Side-chain swaps in a minibinder against an acyl-CoA thioesterase

The target was an acyl-CoA thioesterase from Actinomycetes.

Target sequence: MEGARRMMADDAASAALGIELTELAEGAADCRMTVTPAMINGHGLCHGGYVFLLADTAFACACNSHGPVTVAAGAEIVFVSPAREGEVLTASARERTRFGRSGVYDITVRGEDERVVAEFRGRSRTLREGP

Starting binder sequence: GRDPYPGETVDIEFEPPESPDEPPRIVYVGATSDSPEARDLARLIVRLAAEKRGIPPPSDEEFLRALRRR

The predicted pose of the binder on its target:
Amino acid sequence: MEGARRMMADDAASAALGIELTELAEGAADCRMTVTPAMINGHGLCHGGYVFLLADTAFACACNSHGPVTVAAGAEIVFVSPAREGEVLTASARERTRFGRSGVYDITVRGEDERVVAEFRGRSRTLREGP
Amino acid sequence: GRDPYPGETVDIEFEPPESPDEPPRIVYVGATSDSPEARDLARLIVRLAAEKRGIPPPSDEEFLRALRRR
């Protein structure tokens, strides 16, 4: 678990967006982000890129919760509903399975009233031990 | 809402390095829509994902090439 916390401490991009790790366990992580005016598109809605980054951060924390350095091999996000300025978004990452050096994680991003904003699936790859 | 659209899907592929000492190499992206709005969304996603990982974002030419592979 300390590997995921150290990774968050070194993540300047997430810090700049106010992404906070709120829960961490083996194979699981929750993150939170408030939608700021800087994140708003021309229609008054949160740009999907920031929704993605929130989910991606929760994914990274969950897959690095076991200790070995683990990175993304791929990710898919489906946008379900928009988020608005001032809304607090939560991303809940949960491990579905691990096999070999690979893992699959599901992340749901929710807004107010538990409304689903996006569904994200991440595929992880644990890197080989260095010398 | 308008951006992102409900049901819009974006996927991204990385080439993980063989060891922690090597940088990630390639970012590929796909989207279910070919609208300008979907392209802008995918471009922002790729830029943010690259920035988070400490790698240079792809050029516009590289991005468009990666997008068309889907």

All structures and binding effects below were computational predictions, not experimental measurements.

Trial 1. G1S and Y5L, applied to the starting binder, yielded predicted binding about equal to that of the parent, the best design so far. In the binder's N-terminal loop, S1 grazed target H47 where glycine had made no lasting contact, and L5 brushed target F79 as tyrosine had. Both contacts were marginal, and the parent was kept.

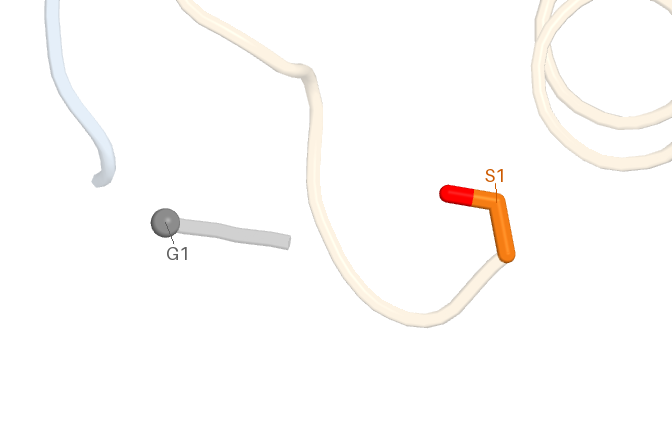
G1S, with the old binder overlaid on the new pose, the old side chain gray and the new one orange; no target residue, otherwise blue, is near enough to be drawn. Dashes in these pictures mark polar contacts in a single prediction; the text goes by what most predictions agree on, which may be fewer bonds.

Trial 2. Once D3T, A49G and R53S were introduced, the predicted interaction weakened sharply. The variant could not be placed reliably on the target. Serine could not reproduce the salt bridge from binder R53 to target D56, and glycine may have destabilized the binder's first helix, while loop residue D3 had made only glancing contacts. The parent stayed.

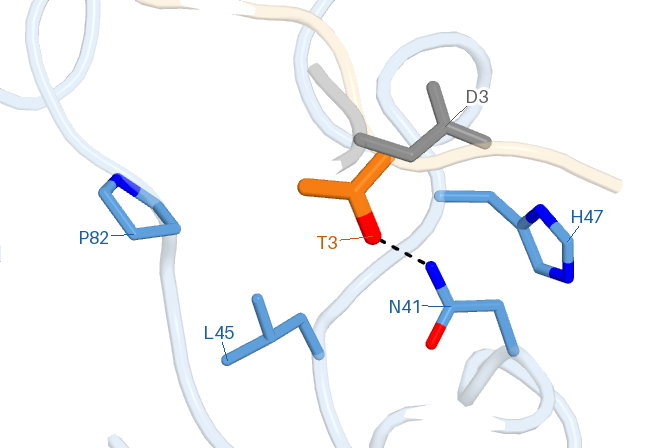
D3T with target N41, L45, H47 and P82.

Trial 3. After G7W, F14V and A49I, the binder was predicted to bind more loosely. In its first strand, W7 lost glycine's backbone hydrogen bond to target F79, and the smaller V14 kept its bond to target A73 but no longer covered A72. Binder I49 reached target F52, while binder I45 left target F79. Poorer strand pairing and packing probably outweighed the added contact, and the swaps were dropped.

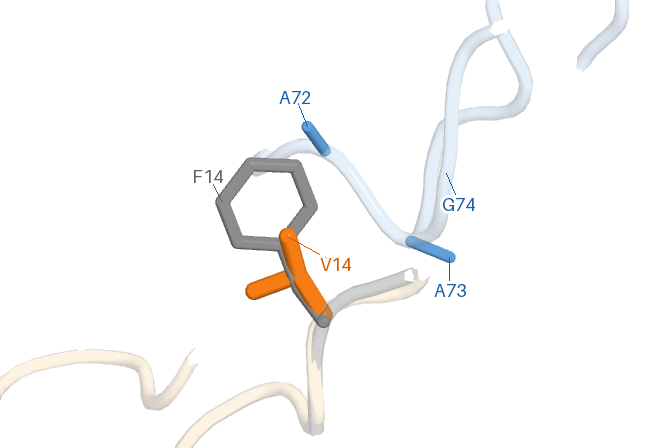
F14V with target A72, A73 and G74.

Trial 4. E8I and S19T were assessed together, and the verdict was a predicted gain. Binder I8 kept the backbone bond to target F79, and T19, in a loop, now grazed target L127. The binder's N-terminus also engaged target H43 through G1, R2 and P4. Isoleucine favors strands and may have steadied the pairing, though neither swap was tested alone. This variant became the parent.

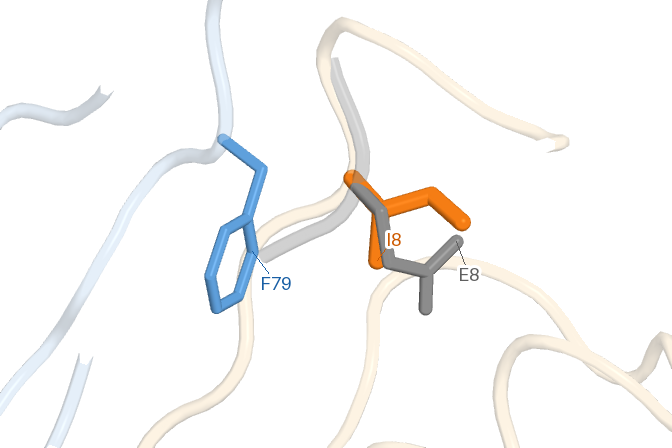
E8I with target F79.

Trial 5. D11E, L48N and K52Y proved strongly affinity-reducing in the prediction. Binder E11 brought its negative charge close to target E76, and polar N48 retained little of leucine's contact with target G49 and Y50. Binder Y52 hydrogen-bonded to target D11 but gave up lysine's salt bridge to target D56 and hydrogen bond to T57. Each change plausibly contributed, and none was kept.

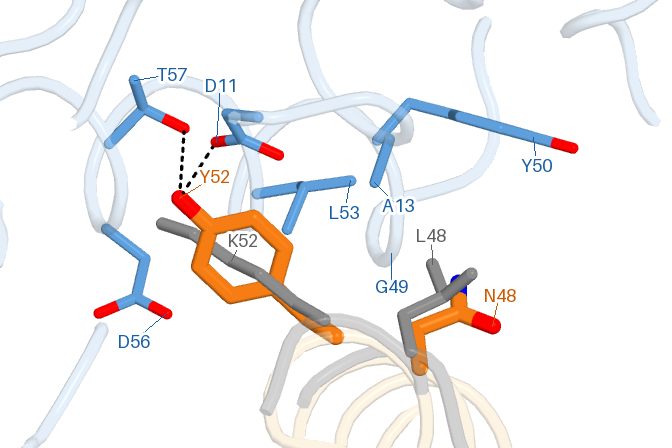
K52Y and L48N with target D11, A13, G49, Y50, L53, D56 and T57.

Trial 6. R2A and P20D yielded a binder predicted to be roughly equivalent to the parent. Binder D20 kept proline's contacts with target V69 and L127, added E129, and hydrogen-bonded to the backbones of R128 and G130. At the N-terminus, the bonds from binder residues 1 and 2 to target H43 disappeared. Gains and losses may have cancelled, and the parent stood.

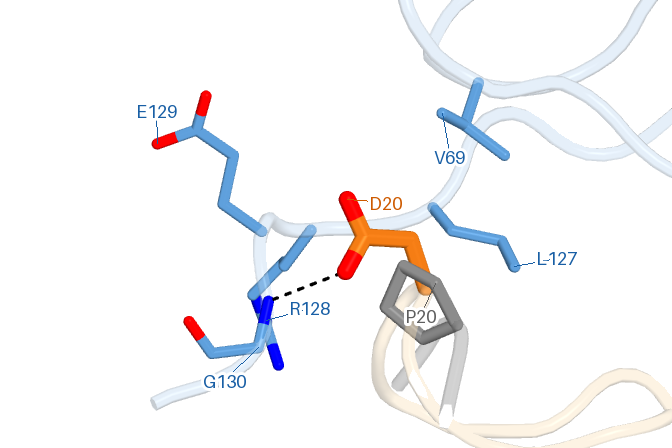
P20D with target V69, L127, R128, E129 and G130.

Trial 7. Once P6Y, V10I and P20D were introduced, the predicted interaction persisted largely unaltered. Binder Y6 settled against target V80, I10 kept valine's backbone bond to target I77, and D20 repeated its contacts with the target's C-terminal loop. The N-terminal bonds to target H43 were again lost. The swaps were not adopted.

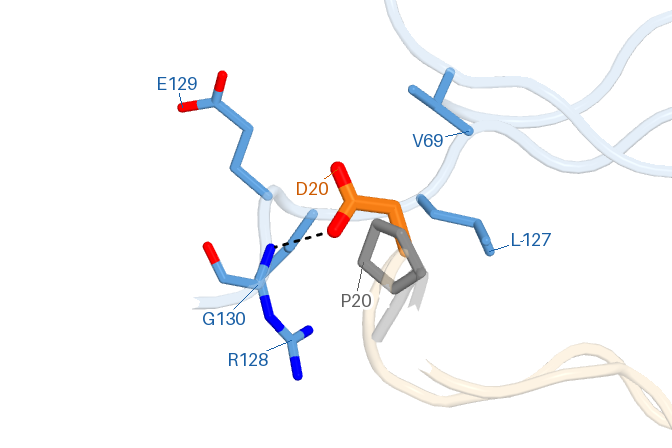
P20D with target V69 and L127 through G130.

Trial 8. After D3W and P16V, the binder was predicted to bind more tightly. Aspartate at binder position 3 had touched target L45 and P82, and the broad tryptophan ring additionally covered F79, V80 and S81. Just beyond the binder's first strand, V16 added target V71 to proline's contacts with A73 and R125. Extra nonpolar burial at either site could explain the gain, and both swaps were carried forward.

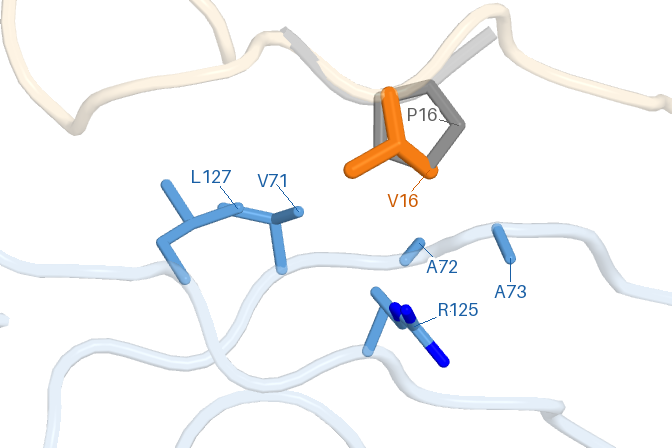
P16V with target V71, A72, A73, R125 and L127.

Trial 9. P17V was assessed alone, and the verdict was a predicted loss. Proline's light touch on target L127 vanished, binder V16 left target A73, and binder P20 left L127, although binder E18 gained a salt bridge to target R101. The rigid proline probably helped position the surrounding loop, and it was retained.

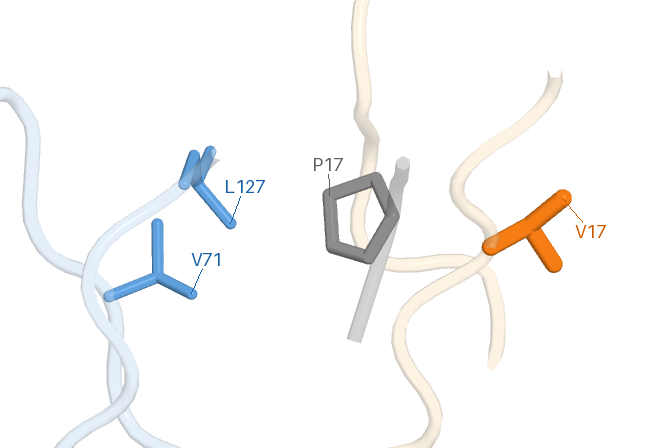
P17V with target V71 and L127.

Trial 10. W3D, V10I and R53Y together were computed to be affinity-reducing. Binder D3 kept only target P82 from tryptophan's patch, I10 preserved the bond to target I77, and Y53 replaced the salt bridge to target D56 with a hydrogen bond. Since V10I had appeared in a neutral trial, the other swaps were likelier causes. The parent was unchanged.

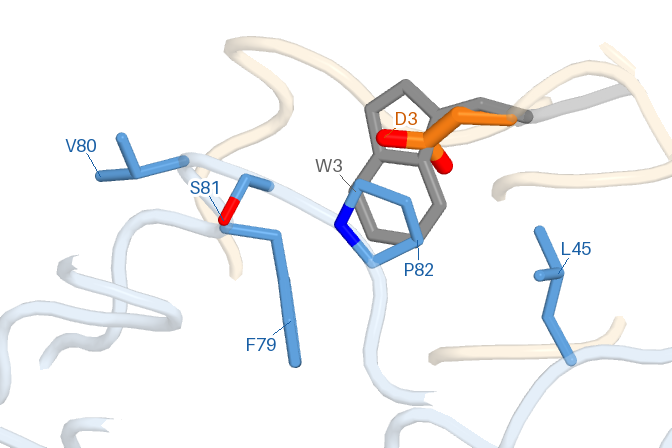
W3D with target L45, F79, V80, S81 and P82.

Trial 11. V10F, applied alone, yielded a looser predicted binder. Binder F10 kept the backbone bond to target I77 and added contact with F79, so the contacts did not explain the loss. This strand position may suit a compact, branched side chain better than a ring. Valine stayed.

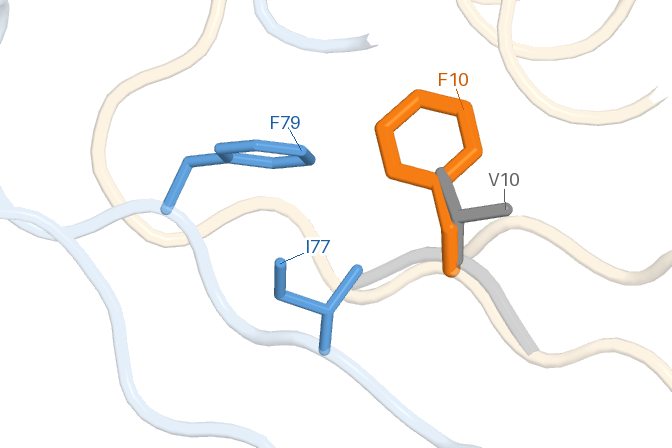
V10F with target I77 and F79.

Trial 12. Once P6G was introduced, the predicted interaction strengthened. Glycine only skimmed target F79, as proline had, but binder Y5 gained contact with target H43 and binder K52 hydrogen-bonded to target T57. Removing proline's backbone constraint may have let the N-terminal loop settle better. This variant became the parent.

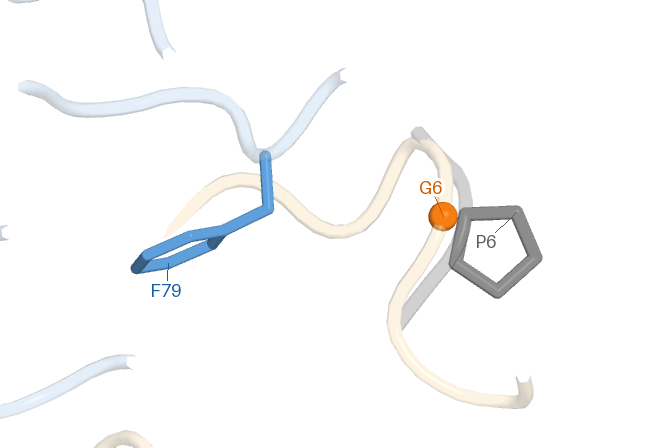
P6G with target F79.

Trial 13. After F14L, L41Y and L44D, the binder was predicted to bind far more loosely. Binder L14 lost target G74, while Y41 kept leucine's contacts with target G48 and F79. Binder D44 exchanged packing against target H47 and G49 for a hydrogen bond to H47, and binder I12 lost its packing with target F52 and A75. A charge in this largely nonpolar patch was probably costly, though it was not isolated. The swaps were discarded.

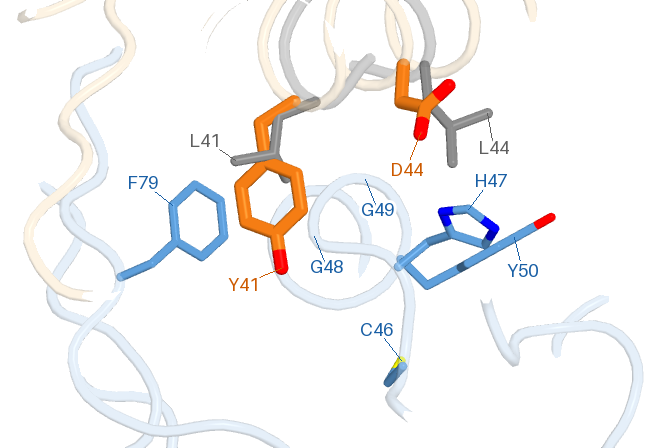
L41Y and L44D with target C46, H47, G48, G49, Y50 and F79.

Trial 14. F14L, L48Q and A49L were assessed together, and the verdict was a predicted loss. Binder L14 again lost target G74, and polar Q48 kept target G49 but released Y50 and L53. Binder L49 pressed against target F52, while I12 again lost its packing with target F52 and A75. Poorer hydrophobic fit was a likely cause, and the parent remained.

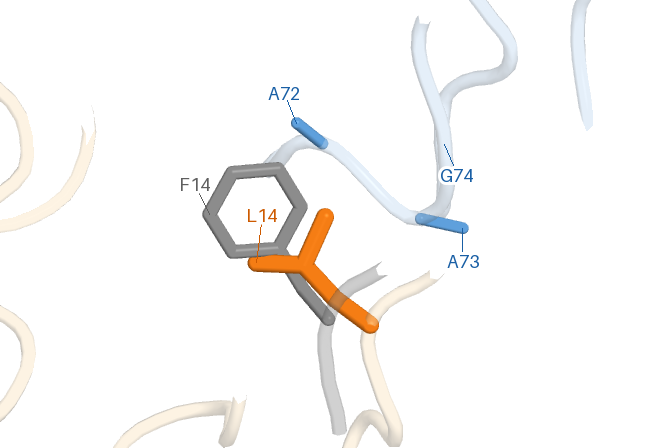
F14L with target A72, A73 and G74.

Trial 15. W3D, G6K and P23K were computed to be affinity-enhancing. Binder D3 again touched only target P82, K6 brushed target V80 as well as F79, and position 23 stayed off the interface. Binder Y5 gained a hydrogen bond to target N41. These changes explained the gain poorly, but tryptophan's broad contact was evidently dispensable here, which pointed toward R53Y as a cause in trial 10. All three swaps were adopted.

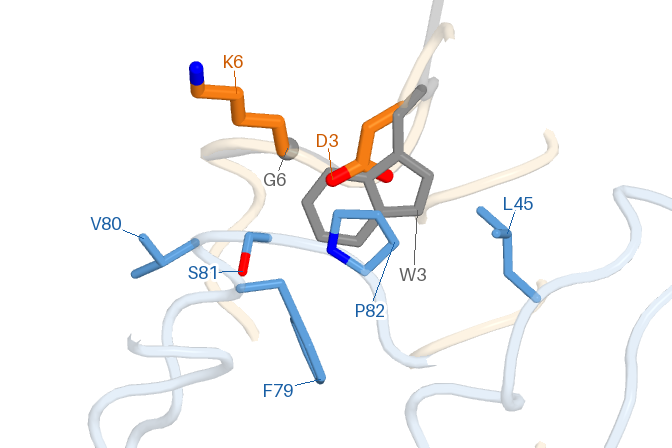
W3D and G6K with target L45, F79, V80, S81 and P82.

Trial 16. F14V and V16Y yielded a much looser predicted binder. Binder V14 kept its backbone bond to target A73 but lost its packing with A72 and A73, and Y16 touched only target V71, releasing A73 and R125. Moving the aromatic ring from position 14 to 16 apparently fitted this surface poorly. The parent was kept.

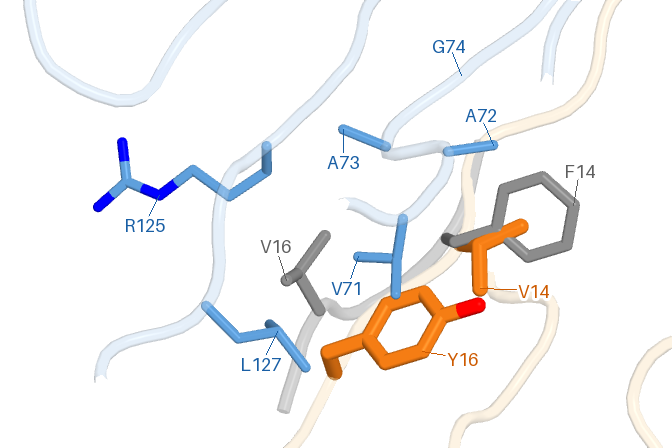
V16Y and F14V with target V71, A72, A73, G74, R125 and L127.

The best design overall came from trial 15. It differed from the start by P6K, E8I, P16V, S19T and P23K, had a confidently modelled interface, and was predicted to bind far better.

Final binder sequence: GRDPYKGITVDIEFEVPETPDEKPRIVYVGATSDSPEARDLARLIVRLAAEKRGIPPPSDEEFLRALRRR

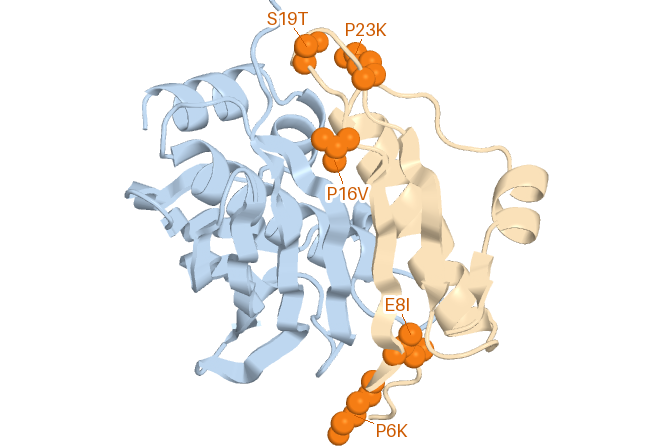
The final complex, with the target pale blue, the binder pale orange and the side chains that differ from the start as orange spheres.

The predictions favored a binder strand, residues 7 to 14, paired through its backbone with target F79, I77, A75 and A73. Preferred designs had glycine at binder position 7, branched nonpolar residues at 8, 10 and 12, and phenylalanine at 14 over target A72 and A73, with binder E13 paired to target R123. The following binder loop did best with V16 against target V71, A73 and R125, and with proline at 17. In the N-terminal loop, the predictions favored replacing proline at 6.

On the binder's first helix, they favored aliphatic L41, L44, I45 and L48 against target H47 to Y50, F52 and F79, and positively charged K52 and R53 beside target D56.

The clearest swaps to avoid were V10F and P17V, each predicted to weaken binding on its own. Combined swaps also argued, less directly, against bulk at binder positions 7, 16 and 49, a smaller residue at 14, a longer acid at 11, polar residues at 44 or 48, and loss of either charge facing target D56.